Nanobody mutations against a VapC family toxin

The target is a type II toxin-antitoxin system VapC family toxin from Verrucomicrobiota.

Target sequence: MALPIPMNYLLDSCALLWLTDNPRRLSEPARRAVSEPAAAVHVSAVSAWELGIKVARKKLRLPRPVSEWFAEVCRRYALSELPVTGTLAAKSTELPQLHSDPFDRLLVASALEFGLTVITPDSHLSKYPNLKTLW

Starting nanobody, numbered sequentially along the chain: QVQLVESGGGLVQAGGSLRLSCTASGRTSSIRKMAWFRQAPGKEREFLATVFWSSGTTYYMDSVKGRFTISRDKGKNTVYLQMDSLKPEDTAVYYCTAGSRGEPYVAYWGQGTQVTVSS

Structure prediction before any mutation:
């Protein structure tokens, strides 16, 4: 039987958090994308960093330390972690100046480098050239 | 590298129940998700439900939520679909699928098992 074309996704930090904290906040397409067996769903190391900063600043509370929480979520939902390399970090500085958030820019650079569709509630990310988004 | 064999289909009266099974063999350690799809005559394949293999977490499409239950037995490398309150519109070929970690990431499909619900 012919295999379907793989669907390759990257969760943004918000979608990652909602996947565990309040799945009802995910759109139906986002929930389906994470659940489909043909879907390869990724998460960036930058999201662990971003969420960890929010926990340290008491803007976010998690049921366990962020490193343990991140590892558990990846196991629970079969998520593949993307590292942040120096080349990727440099490419993020070369993106159009559509916004200044370095976490978002690293996420976008990762998605473009690996041909991933970003699962994100932020409609402004779709303004990046060649970036695919889903919500 | 992963083979899937479905069983448990058949003819059942409306309101009845069936339990489908799907056993995986081969390189099963790479399996991350298993799911059920169905295809009725003249229609596209419809995604029904997924179980995440390691955690047992489940997800259901609204069309079957509350009537169908997906579960798994890791020791037997088997996923199940318990179908209750069956309706004639549930008549379809039911397919088991497995999403496997690798490069490239791929999904494997079984041969399918026919479910026919009579009025």
């Amino acid at each position: 039987m012919a295999l379907p074309i793989p669907m390759n996704y990257l969760l943004d930090s918000c979608a990652l958090l909602w996947l565990t904290d309040n799945p009802r906040r995910l759109s139906e397409p986002a929930r389906r994308a994470v659940s489909e067996p043909a879907a390869a769903v990724h998460v960036s190391a930058v999201s662990a960093w971003e969420l960890g900063i929010k926990v340290a600043r008491k803007k976010l509370r998690l049921p366990r330390p962020v490193s343990e929480w991140f590892a558990e979520v990846c196991r629970r939902y079969a998520l593949s972690e993307l590292p942040v390399t120096g080349t990727l970090a440099a490419k993020s500085t070369e993106l159009p100046q559509l916004h200044s958030d370095p976490f978002d820019r690293l996420l976008v650079a990762s998605a473009l480098e690996f041909g991933l569709t970003v699962i994100t509630p932020d409609s402004h990310l779709s303004k990046y050239p060649n970036l695919k988004t889903l919500w | 590298q992963v083979q899937l064999v479905e069983s448990g289909g058949g003819l059942v009266q409306a309101g009845g129940s069936l339990r489908l099974s799907c056993t995986a063999s081969g390189r099963t350690s790479s399996i991350r998700k298993m799911a059920w799809f169905r295809q009725a005559p003249g229609k596209e394949r419809e995604f029904l439900a997924t179980v995440f293999w390691s955690s047992g977490t489940t997800y259901y499409m609204d069309s079957v939520k509350g009537r169908f239950t997906i579960s798994r037995d890791k020791g037997k490398n088997t996923v199940y679909l318990q179908m209750d309150s069956l309706k004639p519109e549930d008549t379809a070929v039911y397919y088991c699928t497995a999403g496997s970690r690798g490069e490239p990431y791929v999904a494997y499909w079984g041969q399918g098992t026919q479910v026919t619900v009579s009025s």

All structures and binding effects here, however plausible, are computed predictions rather than measurements.

Problem: Is S100A, in the binder's CDR3, predicted to help or hurt binding?

Solution: It helps. Neither serine nor alanine here keeps a lasting contact with the target, though binder T97 now rests against target P37. Removing the hydroxyl may let the loop settle differently, but the contacts give no direct explanation. S100A is carried forward as the running best.

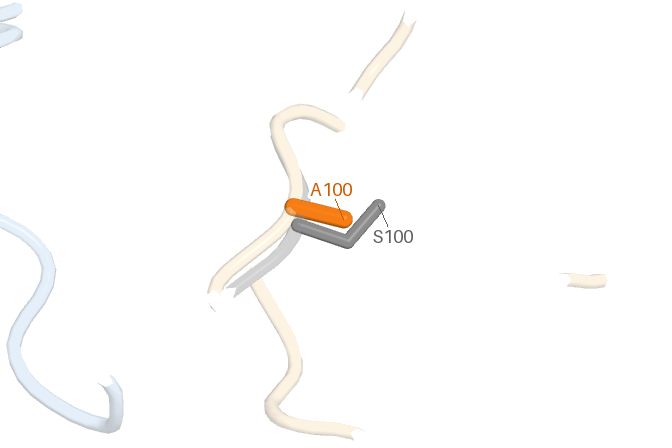
S100A, with no target residue near enough to draw; close-ups show old side chains in gray, new ones in orange and target residues in blue. Throughout, dashed lines are the polar contacts of just the one model drawn; the text goes by what most predictions agree on, which may be fewer bonds.

Problem: If R32K were adopted in the binder's CDR1, would it be worth keeping?

Solution: No, predicted binding declines. Arginine lies against target A78, whereas lysine only grazes it. Both are positive, so arginine's reach and broad, flat tip probably matter more than charge alone. R32K is dropped.

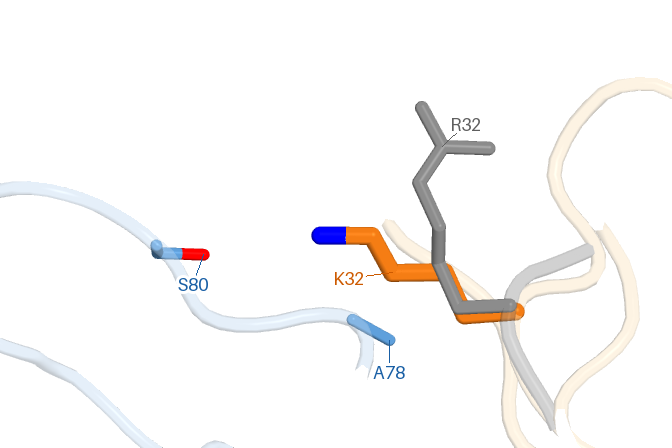
R32K with target A78 and S80.

Problem: Rate T57S, in CDR2, as positive, negative or null for predicted affinity.

Solution: Negative, most likely. Threonine sits against target Y77. Serine, which lacks its methyl group, gives up that contact and hydrogen-bonds to target R76 instead. Nonpolar contact seems worth more here than the new bond. The running best stands.

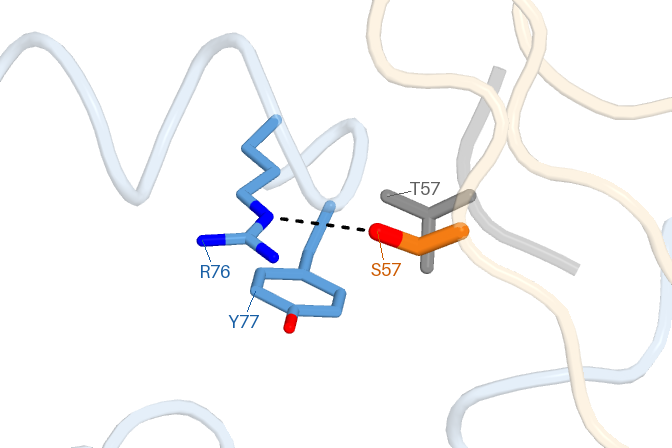
T57S with target R76 and Y77.

Problem: For the variant combining A35V in CDR1 with S54T and Y59N in CDR2, which way does predicted binding move?

Solution: Sharply downward. Binder V35 still meets target P37, but T54 loses serine's hydrogen bond to target R75. Binder Y59 hydrogen-bonds to target E28 and covers target R31, R32 and S35, while N59 offers only hydrogen bonds to the R31 backbone and S35.

Elsewhere, binder D62 gains a salt bridge to target R31, but binder Y105 loses its bond to the target P37 backbone. The new polar contacts apparently cannot offset the losses. No single mutation can be blamed, and none is kept.

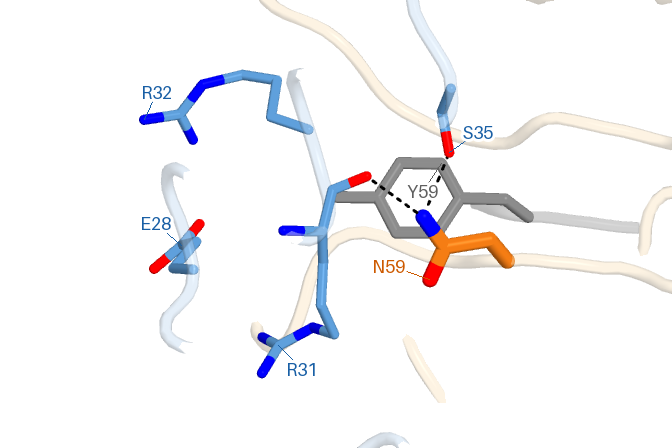
Y59N with target E28, R31, R32 and S35.

Problem: Does S54G, in CDR2, leave predicted binding unchanged?

Solution: No, it goes down. Serine hydrogen-bonds to target R75, while glycine makes no consistent contact. Losing that bond, loosening the loop, or both could account for the decline. The running best keeps S54.

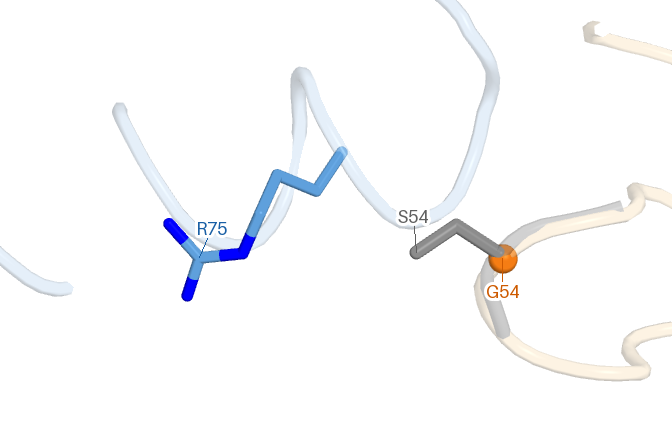
S54G with target R75.

Problem: How would R32W in CDR1, with F52Y and Y59F in CDR2, change the binder's modelled engagement with the target?

Solution: They weaken it greatly. In the running best, binder R32 meets target A78, F52 nestles against target V34, S35 and Y77, and Y59 lies along the helix bearing target R31. The variant cannot be placed reliably, so its contacts are unknown. Tryptophan's bulk, the hydroxyl added at 52 or the one removed at 59 could each contribute. All are discarded.

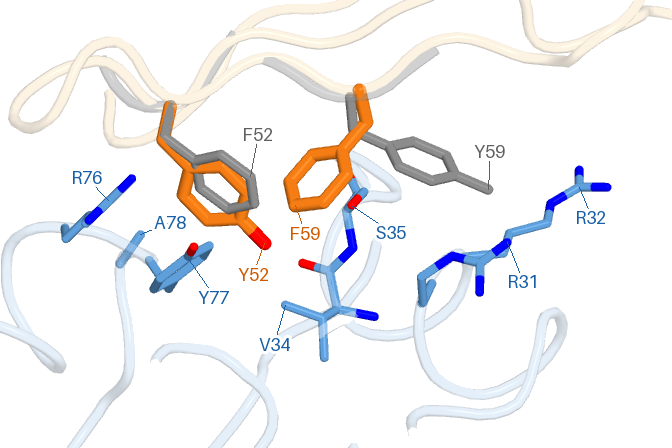
Y59F and F52Y laid onto the earlier design's pose, with target R31, R32, V34, S35, R76, Y77 and A78.

Problem: Should Y105F, in CDR3, be expected to help or hurt binding?

Solution: It hurts badly. Tyrosine covers target A38, A39 and A40 and hydrogen-bonds to the target P37 backbone. Phenylalanine covers the same stretch but cannot donate that bond. The binder repositions, losing contacts with target A78, S35 and R75, which suggests that a donor on this ring anchors the wider interface. Y105 stays.

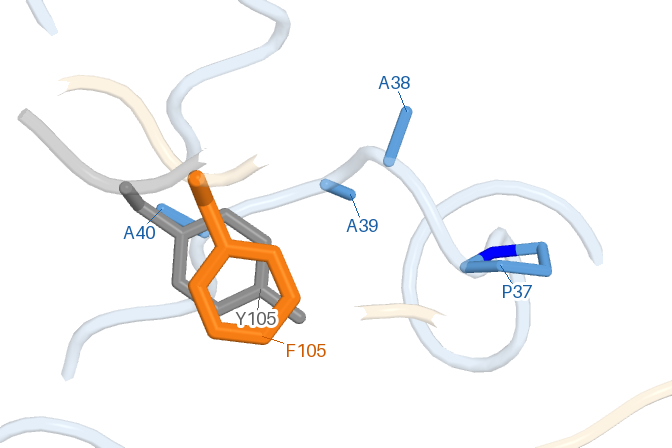
Y105F with target P37, A38, A39 and A40.

Problem: Would T57I, in CDR2, be worth keeping for binding purposes?

Solution: Yes, predicted binding improves. Threonine reaches only target Y77, while isoleucine lies against both R76 and Y77. Binder K33 also gains contact with target E36, although binder S54 loses its bond to target R75. Together with T57S, this suggests that position 57 rewards nonpolar bulk. T57I joins S100A in the running best.

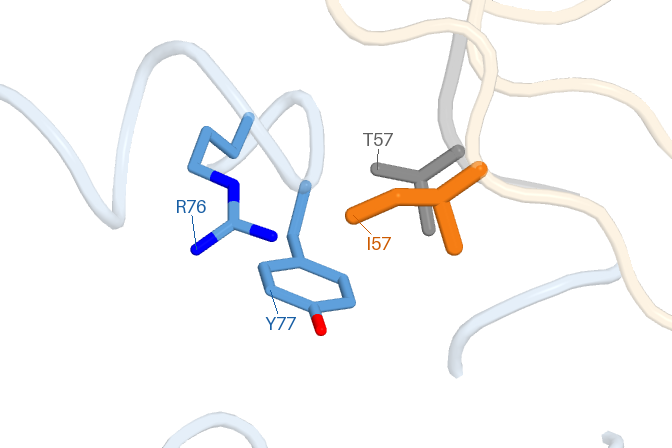
T57I with target R76 and Y77.

Problem: Is G99Y, in CDR3, positive, negative or null for predicted affinity?

Solution: Strongly negative, most likely. Glycine just brushes target P37, and with tyrosine no dependable binding arrangement emerges. There may be no room for a ring, or the loop may need glycine's flexibility. G99 is retained.

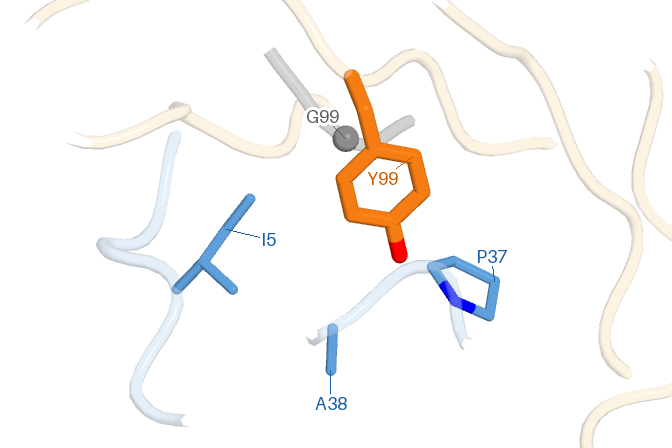
G99Y with target I5, P37 and A38.

Problem: For S54A, in CDR2, what is the direction of any change in modelled binding?

Solution: There is essentially none. Serine's hydrogen bond is already absent from the running best, and both serine and alanine merely skim target R75. That may be why the hydroxyl is dispensable now, although S54G was costly earlier. The running best is unchanged.

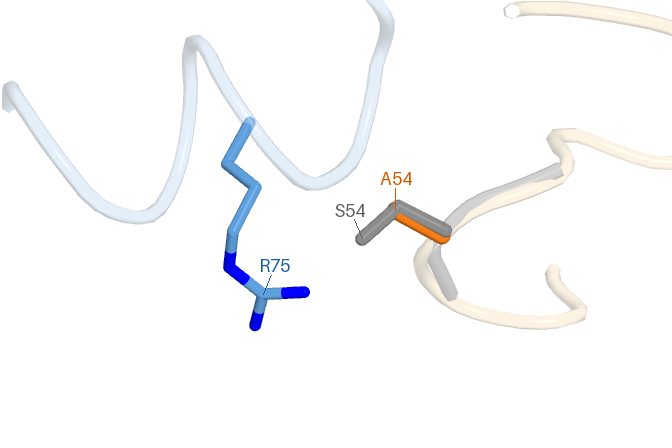
S54A with target R75.

Problem: Does Y59I, in CDR2, leave predicted binding unchanged?

Solution: Yes, roughly. Tyrosine now spans target R31, R32 and S35, while isoleucine reaches only R31. The binder settles differently: its M61 and D62 pick up contacts with target E28, and M61 with R31, while its K33, F37 and F47 lose contacts with target A39, P37 and E36, respectively. Gains and losses appear to cancel, and Y59 remains.

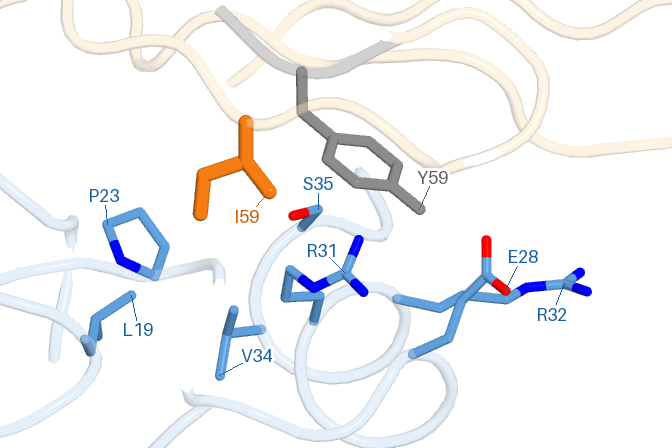
Y59I with target L19, P23, E28, R31, R32, V34 and S35.

Problem: How would S30N in CDR1, with E103Y and A107S in CDR3, alter predicted engagement?

Solution: They weaken it considerably. Binder positions 30 and 103 have no persistent target contact before or after, and S107 meets target A38 as alanine does. Binder Y59 gains contacts with target L19 and P23, but binder R32, K33 and F37 lose theirs with target A78, E36 and P37, respectively. The effect looks indirect and cannot be assigned to one mutation. None is adopted.

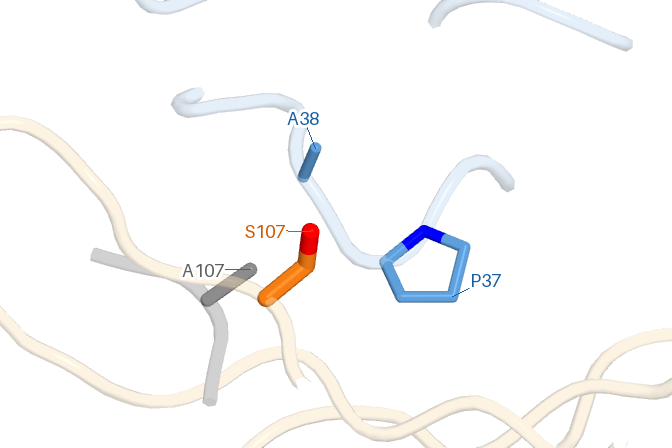
A107S with target P37 and A38.

Problem: Does K33N, in CDR1, help or hurt predicted binding?

Solution: It hurts severely. Lysine hydrogen-bonds to the backbone of target V34, E36 and A39 and lies along E36 and P37. The shorter, neutral asparagine bonds only to the target S35 backbone. The binder reorients, and its R32 takes over bonds to target E36 and A39, apparently a poor substitute. Lysine's long stem and charged tip seem well matched to this cluster of carbonyls, and K33 stays.

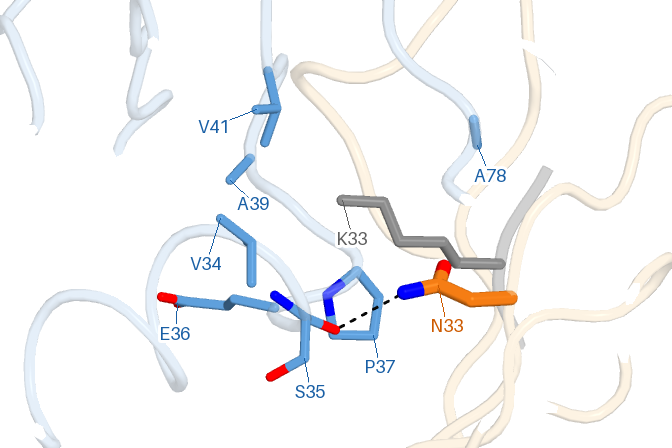
K33N with target V34, S35, E36, P37, A39, V41 and A78.

Problem: If S55N were adopted in CDR2, would it be worth keeping?

Solution: No, predicted binding falls steeply. Serine fits against target R76 and hydrogen-bonds to its backbone. With asparagine, the complex has no trustworthy structure, perhaps because the larger side chain cannot fit so close to that backbone. S55N is set aside.

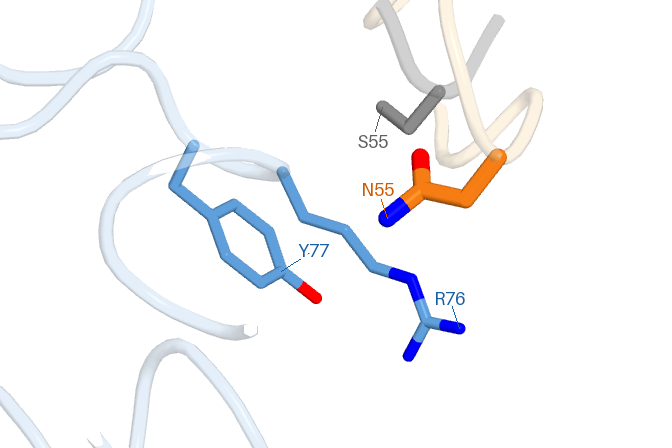
S55N with target R76 and Y77.

Problem: Rate S54A in CDR2, with P104Y and Y105W in CDR3, as positive, negative or null for predicted affinity.

Solution: Positive, most likely. Position 54 still only skims target R75, and neither residue at 104 holds a target contact. Tryptophan keeps tyrosine's bond to the target P37 backbone, presumably through its ring NH, and covers target A38, A39 and A40. Binder K33 loses some contact with target E36.

S54A alone made little difference, so the gain plausibly comes from the broader ring at 105 or a reshaped loop at 104, but these effects are not separated. All three mutations are carried forward.

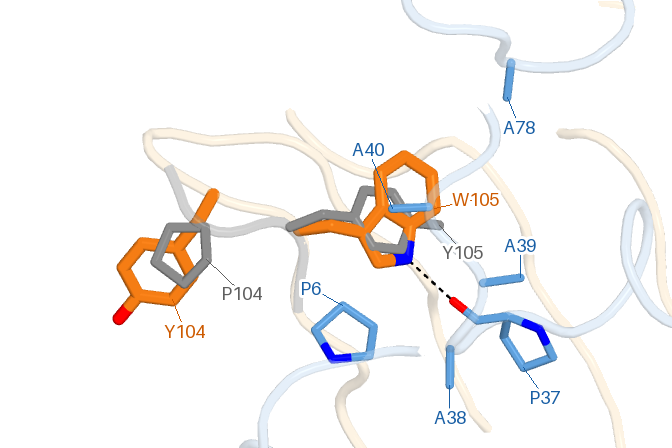
Y105W and P104Y with target P6, P37, A38, A39, A40 and A78.

The best design overall carries S54A, T57I, S100A, P104Y and Y105W. It is predicted to bind far better than the start, with a confidently modelled interface.

Final sequence: QVQLVESGGGLVQAGGSLRLSCTASGRTSSIRKMAWFRQAPGKEREFLATVFWASGITYYMDSVKGRFTISRDKGKNTVYLQMDSLKPEDTAVYYCTAGARGEYWVAYWGQGTQVTVSS

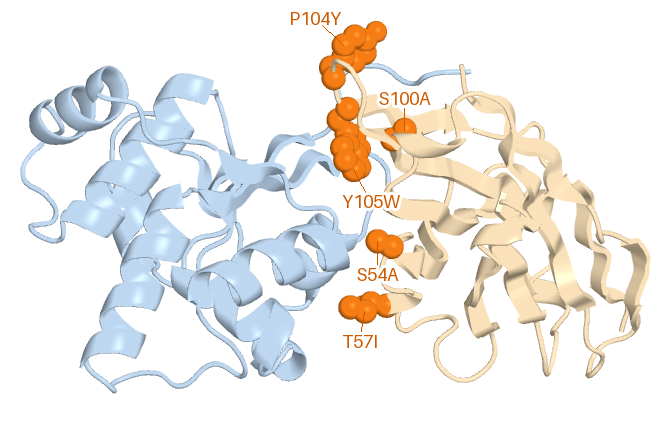
The final complex, with the target pale blue, the binder pale orange and side chains that differ from the start as orange spheres.

The predictions favor a binder that grips target V34 through A40 by both backbone hydrogen bonds and close packing. On the binder, that calls for lysine at 33 and an aromatic hydrogen-bond donor, tryptophan or tyrosine, at 105, supported by T50 against target S35 and by A35, F37 and T97 around target P37. Along target R76 to A78, they favor a small serine at 55, nonpolar isoleucine at 57 and arginine at 32, with F52 beside target Y77.

Binder position 59 accepts tyrosine or isoleucine, and 54 tolerates alanine once I57 is present. The predictions argue against shortening K33, removing the donor at 105, enlarging S55, placing a bulky ring at 99, or trading nonpolar contact at 57 for a hydrogen bond.